# Substitutions in a minibinder against iron superoxide dismutase

A phenylalanine on a loop of iron superoxide dismutase is the most distinctive residue of the site examined here, and the starting 65-residue minibinder surrounds it with side chains from two helices. All structures and binding outcomes are computed predictions, with no experiment behind them.

Target sequence: MSFQLPQLPYAYNALEPHISKETLEFHHDKHHATYVNKLNGLVKGTEQEHKTLEELIKQKPTQAIYNNAAQAWNHAFYWKCMCGCGVKPSEQLIAKLTAAFGGLEEFKKKFTEKAVGHFGSGWCWLVEHDGKLEIIDTHDAVNPMTNGMKPLLTCDVWEHAYYIDTRNNRAAYLEHWWNVVNWKFVEEQL

Starting binder: GLSEADLERLRRIFAEAEDHYEFSRLLYEQYAQFNEKDKQEYEQRLWELKDEYRRSGDSREFLFQ

Structure prediction before any mutation:
């Protein structure tokens, strides 16, 4: 098998009470795992088998390979964007967010509005693009690196990310998610 | 408000979409046609229909996973 399901960076209950153990069990062990398994099935015995996820995303050999490679990458990144560690953003990160969005709380508000307002399944991202920080949403599997953007933070807004905990209330999910953002990881992506 | 034809099209999307990406595309195409009030109603009806599929144990639940 060419691609592996990465282990979660923390225990399955590490994000409680904000994201349940049950949600992480299904989200990681079923949904993320399925993207990896489907990707392996699609690339087995082809030249694509030896490429990285990022190469598959950028080259887009087929839509099916792209979708599964992008979802595998997006989920791996999403886990790293969270922790049960209570870290706060540094003065340097706050300065950058302030310059781009008007402050940390204004950034959170704009990001939340974009994430909650995205119709259907997708992702909300903080990206760096041409030296500027931007908030974008992408539909389904779409990953921003295909548009020359560097992912810094992502929030999964597919229903599988929150339905177990908050049902159809994506806004409540976002409120909880902010409490588990790994600001240290975000700074490392700058 | 949403017409009966709108609601029947929504039910057909659930019944006939071949995979998640077709499901997602067809939903967006229909959603995009509506004004803001009708978009809100569409989202509510969409959630209700998902609940019906979940409660019935219908195998087509894979469409929203």
């Amino acid at each position: 098998m060419s691609f592996q399901l990465p282990q979660l960076p923390y225990a399955y209950n590490a994000l409680e009470p904000h994201i349940s153990k049950e949600t992480l069990e299904f989200h990681h062990d079923k949904h993320h795992a399925t993207y990896v398994n489907k990707l392996n099935g699609l690339v087995k015995g082809t030249e694509q088998e030896h490429k990285t996820l990022e190469e598959l995303i950028k080259q887009k050999p087929t839509q099916a390979i792209y979708n599964n490679a992008a979802q595998a990458w997006n989920h791996a990144f999403y886990w790293k964007c969270m922790c049960g560690c209570g870290v706060k953003p540094s003065e340097q990160l706050i300065a950058k967010l302030t310059a781009a969005f008007g402050g940390l709380e204004e950034f959170k508000k704009k990001f939340t509005e974009k994430a909650v307002g995205h119709f259907g399944s997708g992702w909300c991202w903080l990206v760096e693009h041409d030296g500027k920080l931007e908030i974008i949403d992408t539909h389904d599997a779409v990953n921003p690196m295909t548009n020359g953007m560097k992912p810094l933070l992502t929030c999964d807004v597919w229903e599988h990310a929150y339905y177990i905990d908050t049902r159809n209330n994506r806004a409540a999910y976002l409120e909880h998610w902010w409490n588990v953002v790994n600001w240290k990881f975000v700074e490392e992506q700058l | 408000g949403l017409s009966e034809a709108d609601l029947e099209r929504l039910r057909r999307i659930f019944a006939e979409a071949e995979d998640h990406y077709e499901f997602s595309r067809l939903l967006y195409e229909q959603y995009a046609q509506f004004n803001e009030k009708d978009k809100q109603e569409y989202e509510q009806r969409l959630w209700e229909l998902k609940d019906e599929y979940r409660r019935s144990g219908d195998s087509r639940e894979f469409l929203f996973q």

That phenylalanine is the target's F119, enclosed by binder residues L27, Y28 and Y31 of helix 2 and Y42, E43 and L46 of helix 3. Earlier in helix 2, H20, Y21 and S24 face the region around target D140. Later in helix 3, W47, K50, D51 and R54 meet the target helix bearing E159 and Y163. Every substitution is made in the binder, and each mutant is built from and compared with the incumbent, the best design so far.

## 1. Y21→E

Set against the starting design, the Y21→E mutant is predicted to bind better, and it becomes the incumbent. The tyrosine rests against target N67 and D140, whereas the glutamate makes no lasting contact, so the position itself does not explain the gain.

Adjustments elsewhere may contribute. Binder R54 gains a hydrogen bond to target Y163. Binder Q65 gains contact with target W158 and a main-chain hydrogen bond with E159, while losing one from its backbone to H160.

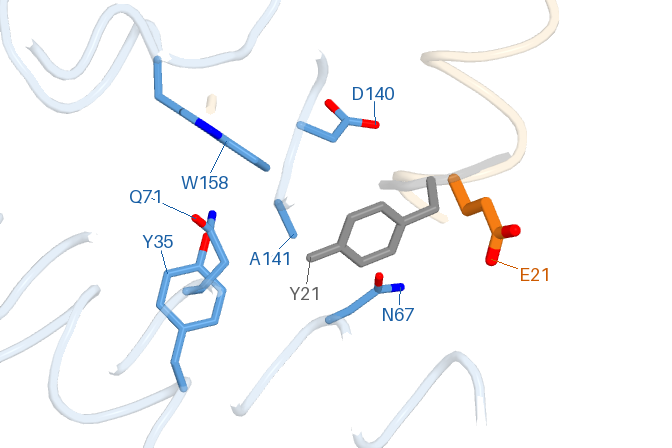
Y21→E beside target N67, D140 and W158, with the old side chain in gray, the new one in orange and target residues in blue. Only one of the repeated predictions is pictured each time, with dashes for its possible hydrogen bonds; the text goes by what most predictions agree on, which may be fewer bonds.

## 2. S24→Q, Y28→R and S56→N

Together, S24→Q, Y28→R and S56→N are predicted to leave the binder holding the target more tightly, and all three are carried forward. In helix 2, S24 hydrogen-bonds to target H139 and D140; the longer glutamine lies against D140 and bonds to the backbone of target S121. R28 keeps the tyrosine's contact with F119 and adds a salt bridge to D140, packing against H139, and hydrogen bonds to H139 and the S121 backbone. Binder H20 switches its hydrogen bond from D140 to S121.

Position 56 has no stable contact in either form. Arginine plausibly suits a spot where an aromatic ring adjoins a carboxylate, but this mutant cannot apportion the credit.

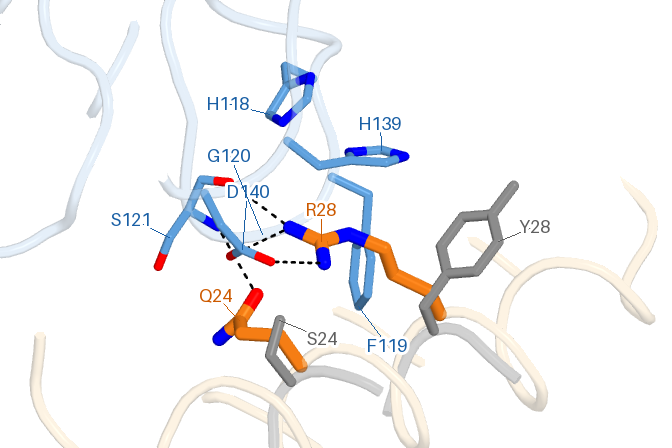
Y28→R and S24→Q with target F119, S121, H139 and D140.

## 3. Q24→Y, W47→Q and R54→S

Combining Q24→Y, W47→Q and R54→S gives what is likely a far poorer binder than the incumbent, and the mutant is dropped. It cannot be placed reliably on the target, so only the old contacts are informative. Tyrosine puts a bulky ring where Q24 reaches target S121. Glutamine removes the broad indole that covers target E159, Y163 and N168, and serine lacks the length and charge with which R54 engages E159 and Y163. Any of these could be responsible.

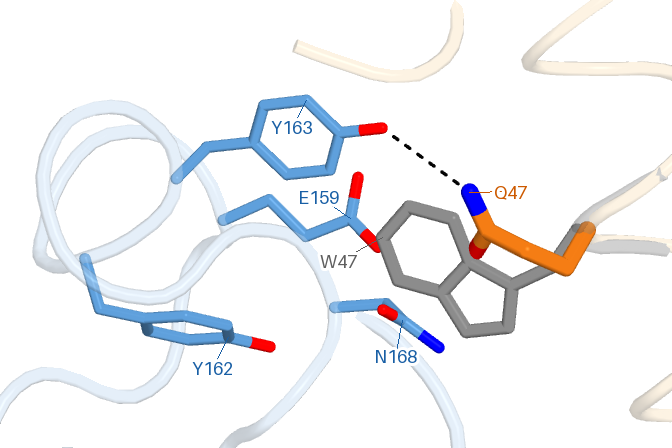
W47→Q with target E159, Y162, Y163 and N168.

## 4. R28→Y, K50→T and Q65→M

With R28→Y, K50→T and Q65→M, predicted binding deteriorates sharply, and the incumbent stays. No dependable bound arrangement emerges. The mutant removes the positive charges that pair with target D140 and E159, from positions 28 and 50 respectively, which may be costly on this acidic surface. Terminal Q65 touches target W158 and hydrogen-bonds with E159 and H160 through its main chain, as methionine could in principle also do. The individual effects remain unresolved.

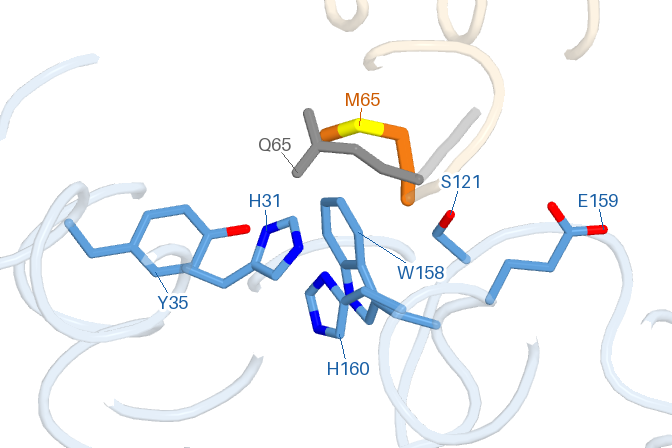
Q65→M with target H31, W158, E159 and H160.

## 5. G1→Q

The G1→Q mutant is about level with the incumbent in predicted binding and is not adopted. Neither residue at the binder's N-terminus contacts the target consistently, so the added side chain appears to have nothing to engage.

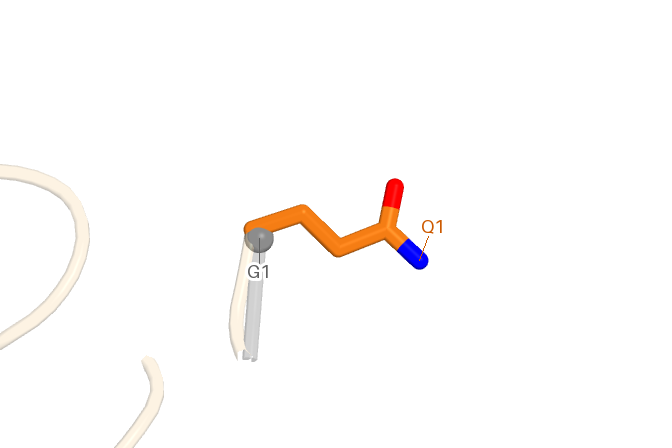
G1→Q, with no target residue close enough to be drawn.

## 6. H20→V

H20→V is expected to leave the binder holding the target much less tightly, so histidine is retained. In helix 2, H20 lies against target W158 and hydrogen-bonds to S121. Valine keeps the W158 contact but has no polar group for the bond.

Binder R28 also loses its hydrogen bonds to target H139 and the S121 backbone, and W47 loses contact with E159. New bonds from binder Q24 to S121 and from the Q65 backbone to H160 evidently do not compensate. The position seems to call for a side chain that both packs and hydrogen-bonds.

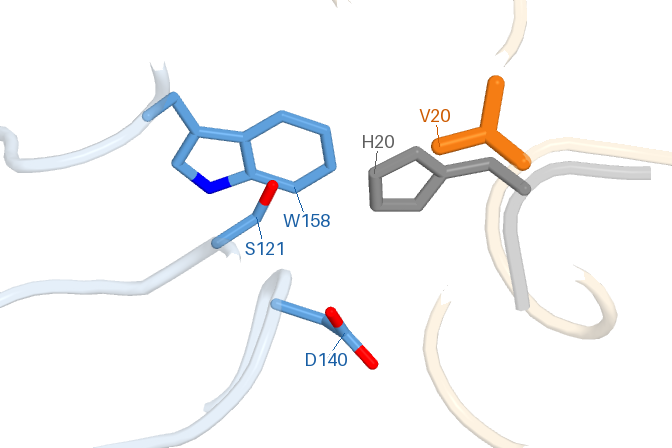
H20→V with target S121, D140 and W158.

## 7. Q24→A, R55→N and S59→D

The combination of Q24→A, R55→N and S59→D is predicted to be a far poorer binder and is discarded. The model finds no trustworthy placement for it. Of the replaced residues, only Q24 steadily touches the target, and alanine is too short and nonpolar to reproduce its contacts with D140 and the S121 backbone. That makes position 24 a suspect, although the other substitutions make the binder more negative and could also disturb the end of helix 3 and the following loop.

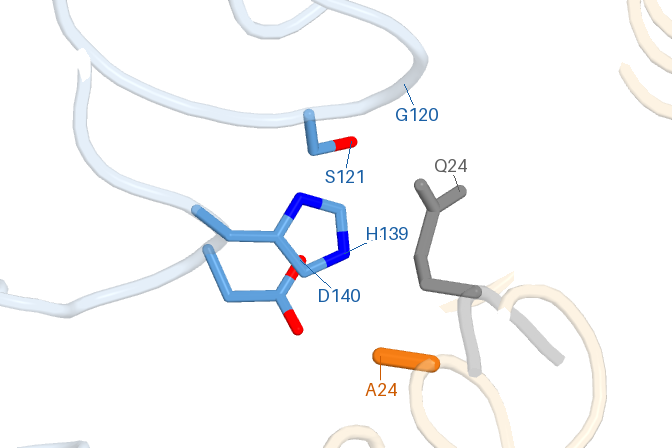
Q24→A with target G120, S121, H139 and D140.

## 8. Y31→I, R54→D and E61→D

With Y31→I, R54→D and E61→D, computed binding falls far below that of the incumbent, which stands. The mutant has no well-defined position on the target. Isoleucine removes a ring from beside target F119, aspartate at 54 puts a negative charge where arginine pairs with target E159, and aspartate at 61 shortens the partner of target K30. Repulsion from E159 is a plausible cause, but it is not isolated here.

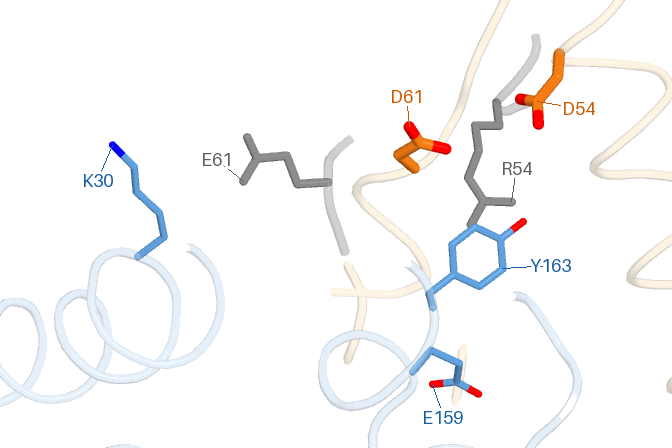
R54→D and E61→D with target K30, E159 and Y163.

## 9. Y31→H

Compared with the incumbent, the Y31→H mutant is inferior in predicted binding and is not kept. Both side chains touch target F119, and no other contact changes, so the contacts alone do not account for the result. The smaller, more polar imidazole may simply cover the phenyl ring less well than tyrosine does.

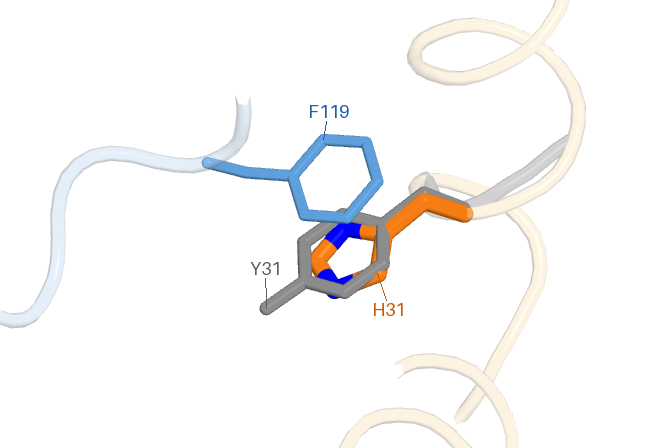
Y31→H with target F119.

## 10. R54→Y

R54→Y is predicted to weaken the binder's hold considerably, and arginine stays. From helix 3, R54 forms a salt bridge with target E159 and both lies along and hydrogen-bonds to Y163. Tyrosine preserves only the packing against Y163.

Binder K50 gains contact with E159, and D51 bonds to Y163. In the binder's tail, E61 loses its salt bridge to target K30, while Q65 gives up W158 and its main-chain bond with E159, gaining a backbone bond to H160. The result suggests that packing at position 54 cannot replace arginine's charge and hydrogen bonding.

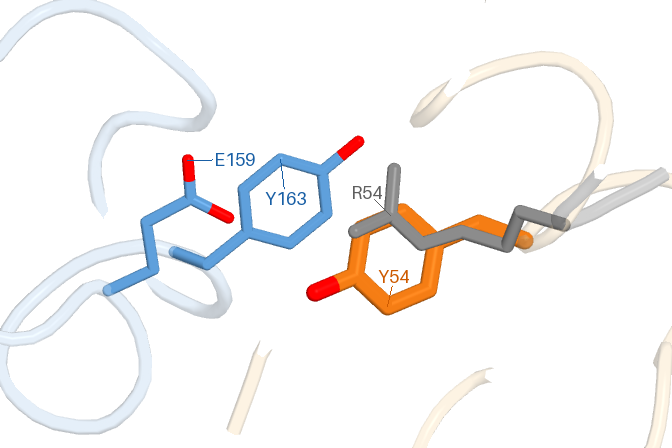
R54→Y with target E159 and Y163.

## 11. E61→Q

E61→Q yields a binder likely on par with the incumbent, and it is not taken forward. The glutamate, in the C-terminal loop, forms a salt bridge with target K30, while the neutral glutamine has no persistent contact. The bridge thus appears dispensable, perhaps because charge pairs on exposed, flexible loops compete with water.

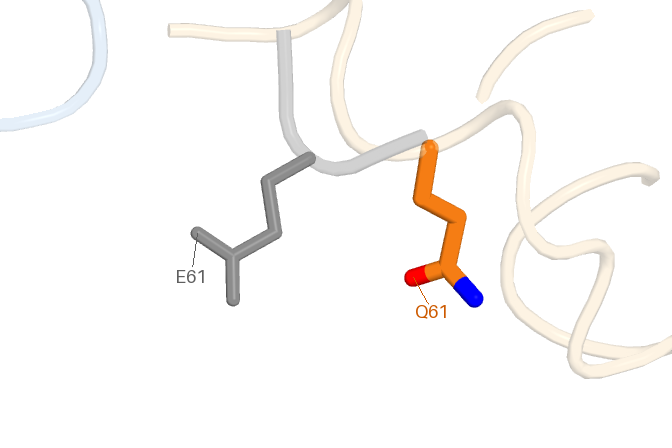
E61→Q, with the old binder laid onto the new pose and no target residue close enough to be drawn.

## 12. L27→F

With L27→F, predicted binding deteriorates steeply, and leucine is kept. L27 sits in helix 2 directly against target F119, and the mutant cannot be docked with any certainty. Since both residues are hydrophobic, shape is the likelier explanation: a larger, rigid ring may crowd F119 or the binder's own helices.

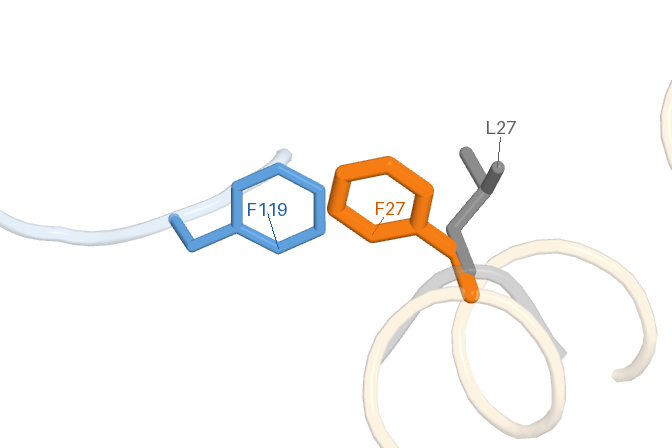
L27→F with target F119, the mutant laid onto the earlier design's pose.

## 13. E21→Y

Set against the incumbent, the E21→Y mutant is predicted to be superior in binding and takes its place. The glutamate only grazes target Q63 and N67, whereas tyrosine fits against N67, D140 and W158. The gain comes even though binder R28 loses its hydrogen bonds to target H139 and the S121 backbone.

This substitution reverses that of mutant 1, so neither residue is preferred in every setting. With Q24, R28 and N56 present, the ring reaches W158, which it does not in the starting design. That added contact may explain the changed preference.

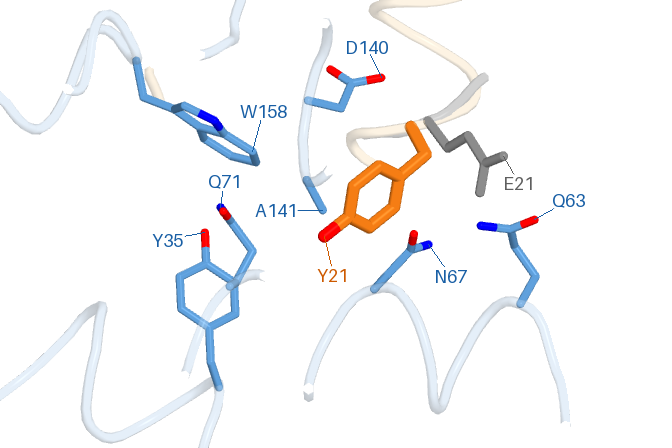
E21→Y with target Q63, N67, D140 and W158.

## 14. R28→S

R28→S is expected to leave the binder holding the target far less tightly, and it is rejected. Arginine lies across target F119 and H139 and pairs with D140; serine only brushes the two rings and forms no salt bridge. Binder H20 shifts its hydrogen bond from target S121 back to D140. This single substitution supports a substantial role for R28, though it does not separate length from charge.

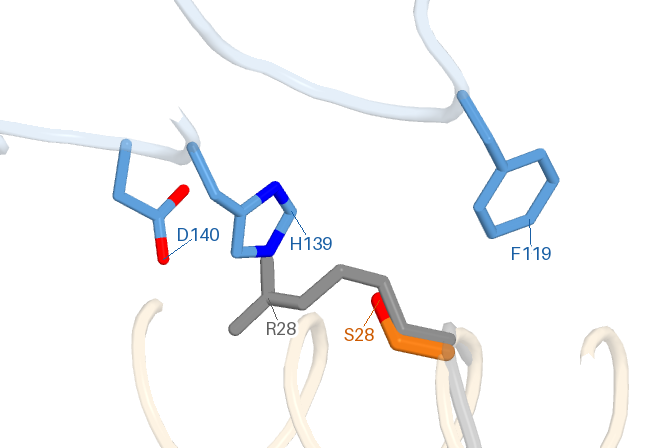
R28→S with target F119, H139 and D140.

## 15. L27→F

L27→F, now alongside the restored Y21, again gives what is likely a far poorer binder, and the incumbent is unchanged. Once more, no credible complex is obtained. The same result in both backgrounds strengthens the inference that the space beside target F119 fits leucine but not a phenyl ring.

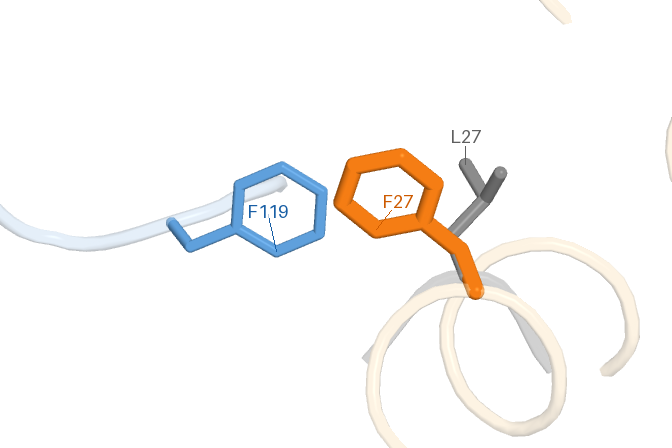
L27→F with target F119, the mutant superposed on the earlier design's pose.

## 16. Y31→N, Y42→D and R54→Y

With Y31→N, Y42→D and R54→Y, modelled binding drops far below the incumbent's, and the mutant is set aside. Its position on the target is undetermined. Small polar residues replace tyrosines from both helices around target F119, and position 54 loses the charge that pairs with E159. R54→Y alone is already very unfavorable in mutant 10, so the cost of the other substitutions cannot be judged.

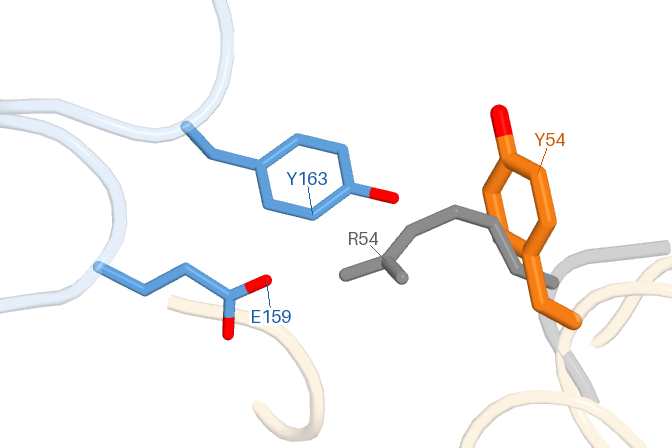
R54→Y with target E159 and Y163, the mutant laid onto the earlier design's pose.

## The best design and what the target favors

The best design overall is mutant 13. It differs from the start by S24→Q, Y28→R and S56→N, is predicted to bind far better, and has a confidently modelled interface.

Final binder: GLSEADLERLRRIFAEAEDHYEFQRLLREQYAQFNEKDKQEYEQRLWELKDEYRRNGDSREFLFQ

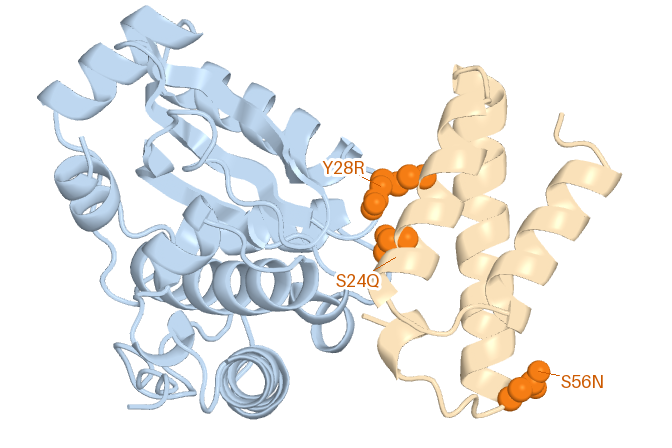
The whole final complex, with the target in pale blue, the binder in pale orange and the side chains that differ from the start as orange spheres.

Around target F119, the predictions favor a close-fitting, largely hydrophobic enclosure, with leucine at binder position 27 and tyrosine at 31. Binder Y42, E43 and L46 complete it but are not tested singly.

At the target's acidic residues, they favor long, positive side chains that also lie against neighboring rings: R28 for D140, F119 and H139, and R54 for E159 and Y163. Near target S121 and W158, they favor the polar ring of binder H20, with Y21 preferred in the final background. Binder Q24, W47, K50 and Q65 also contribute contacts, but are varied only in combinations. Positions 1 and 61 tolerate glutamine without benefit.

The predictions argue against a bulkier ring at 27, a smaller polar ring at 31, valine at 20, and replacing the arginines at 28 and 54 with side chains that give up both their reach and their charge.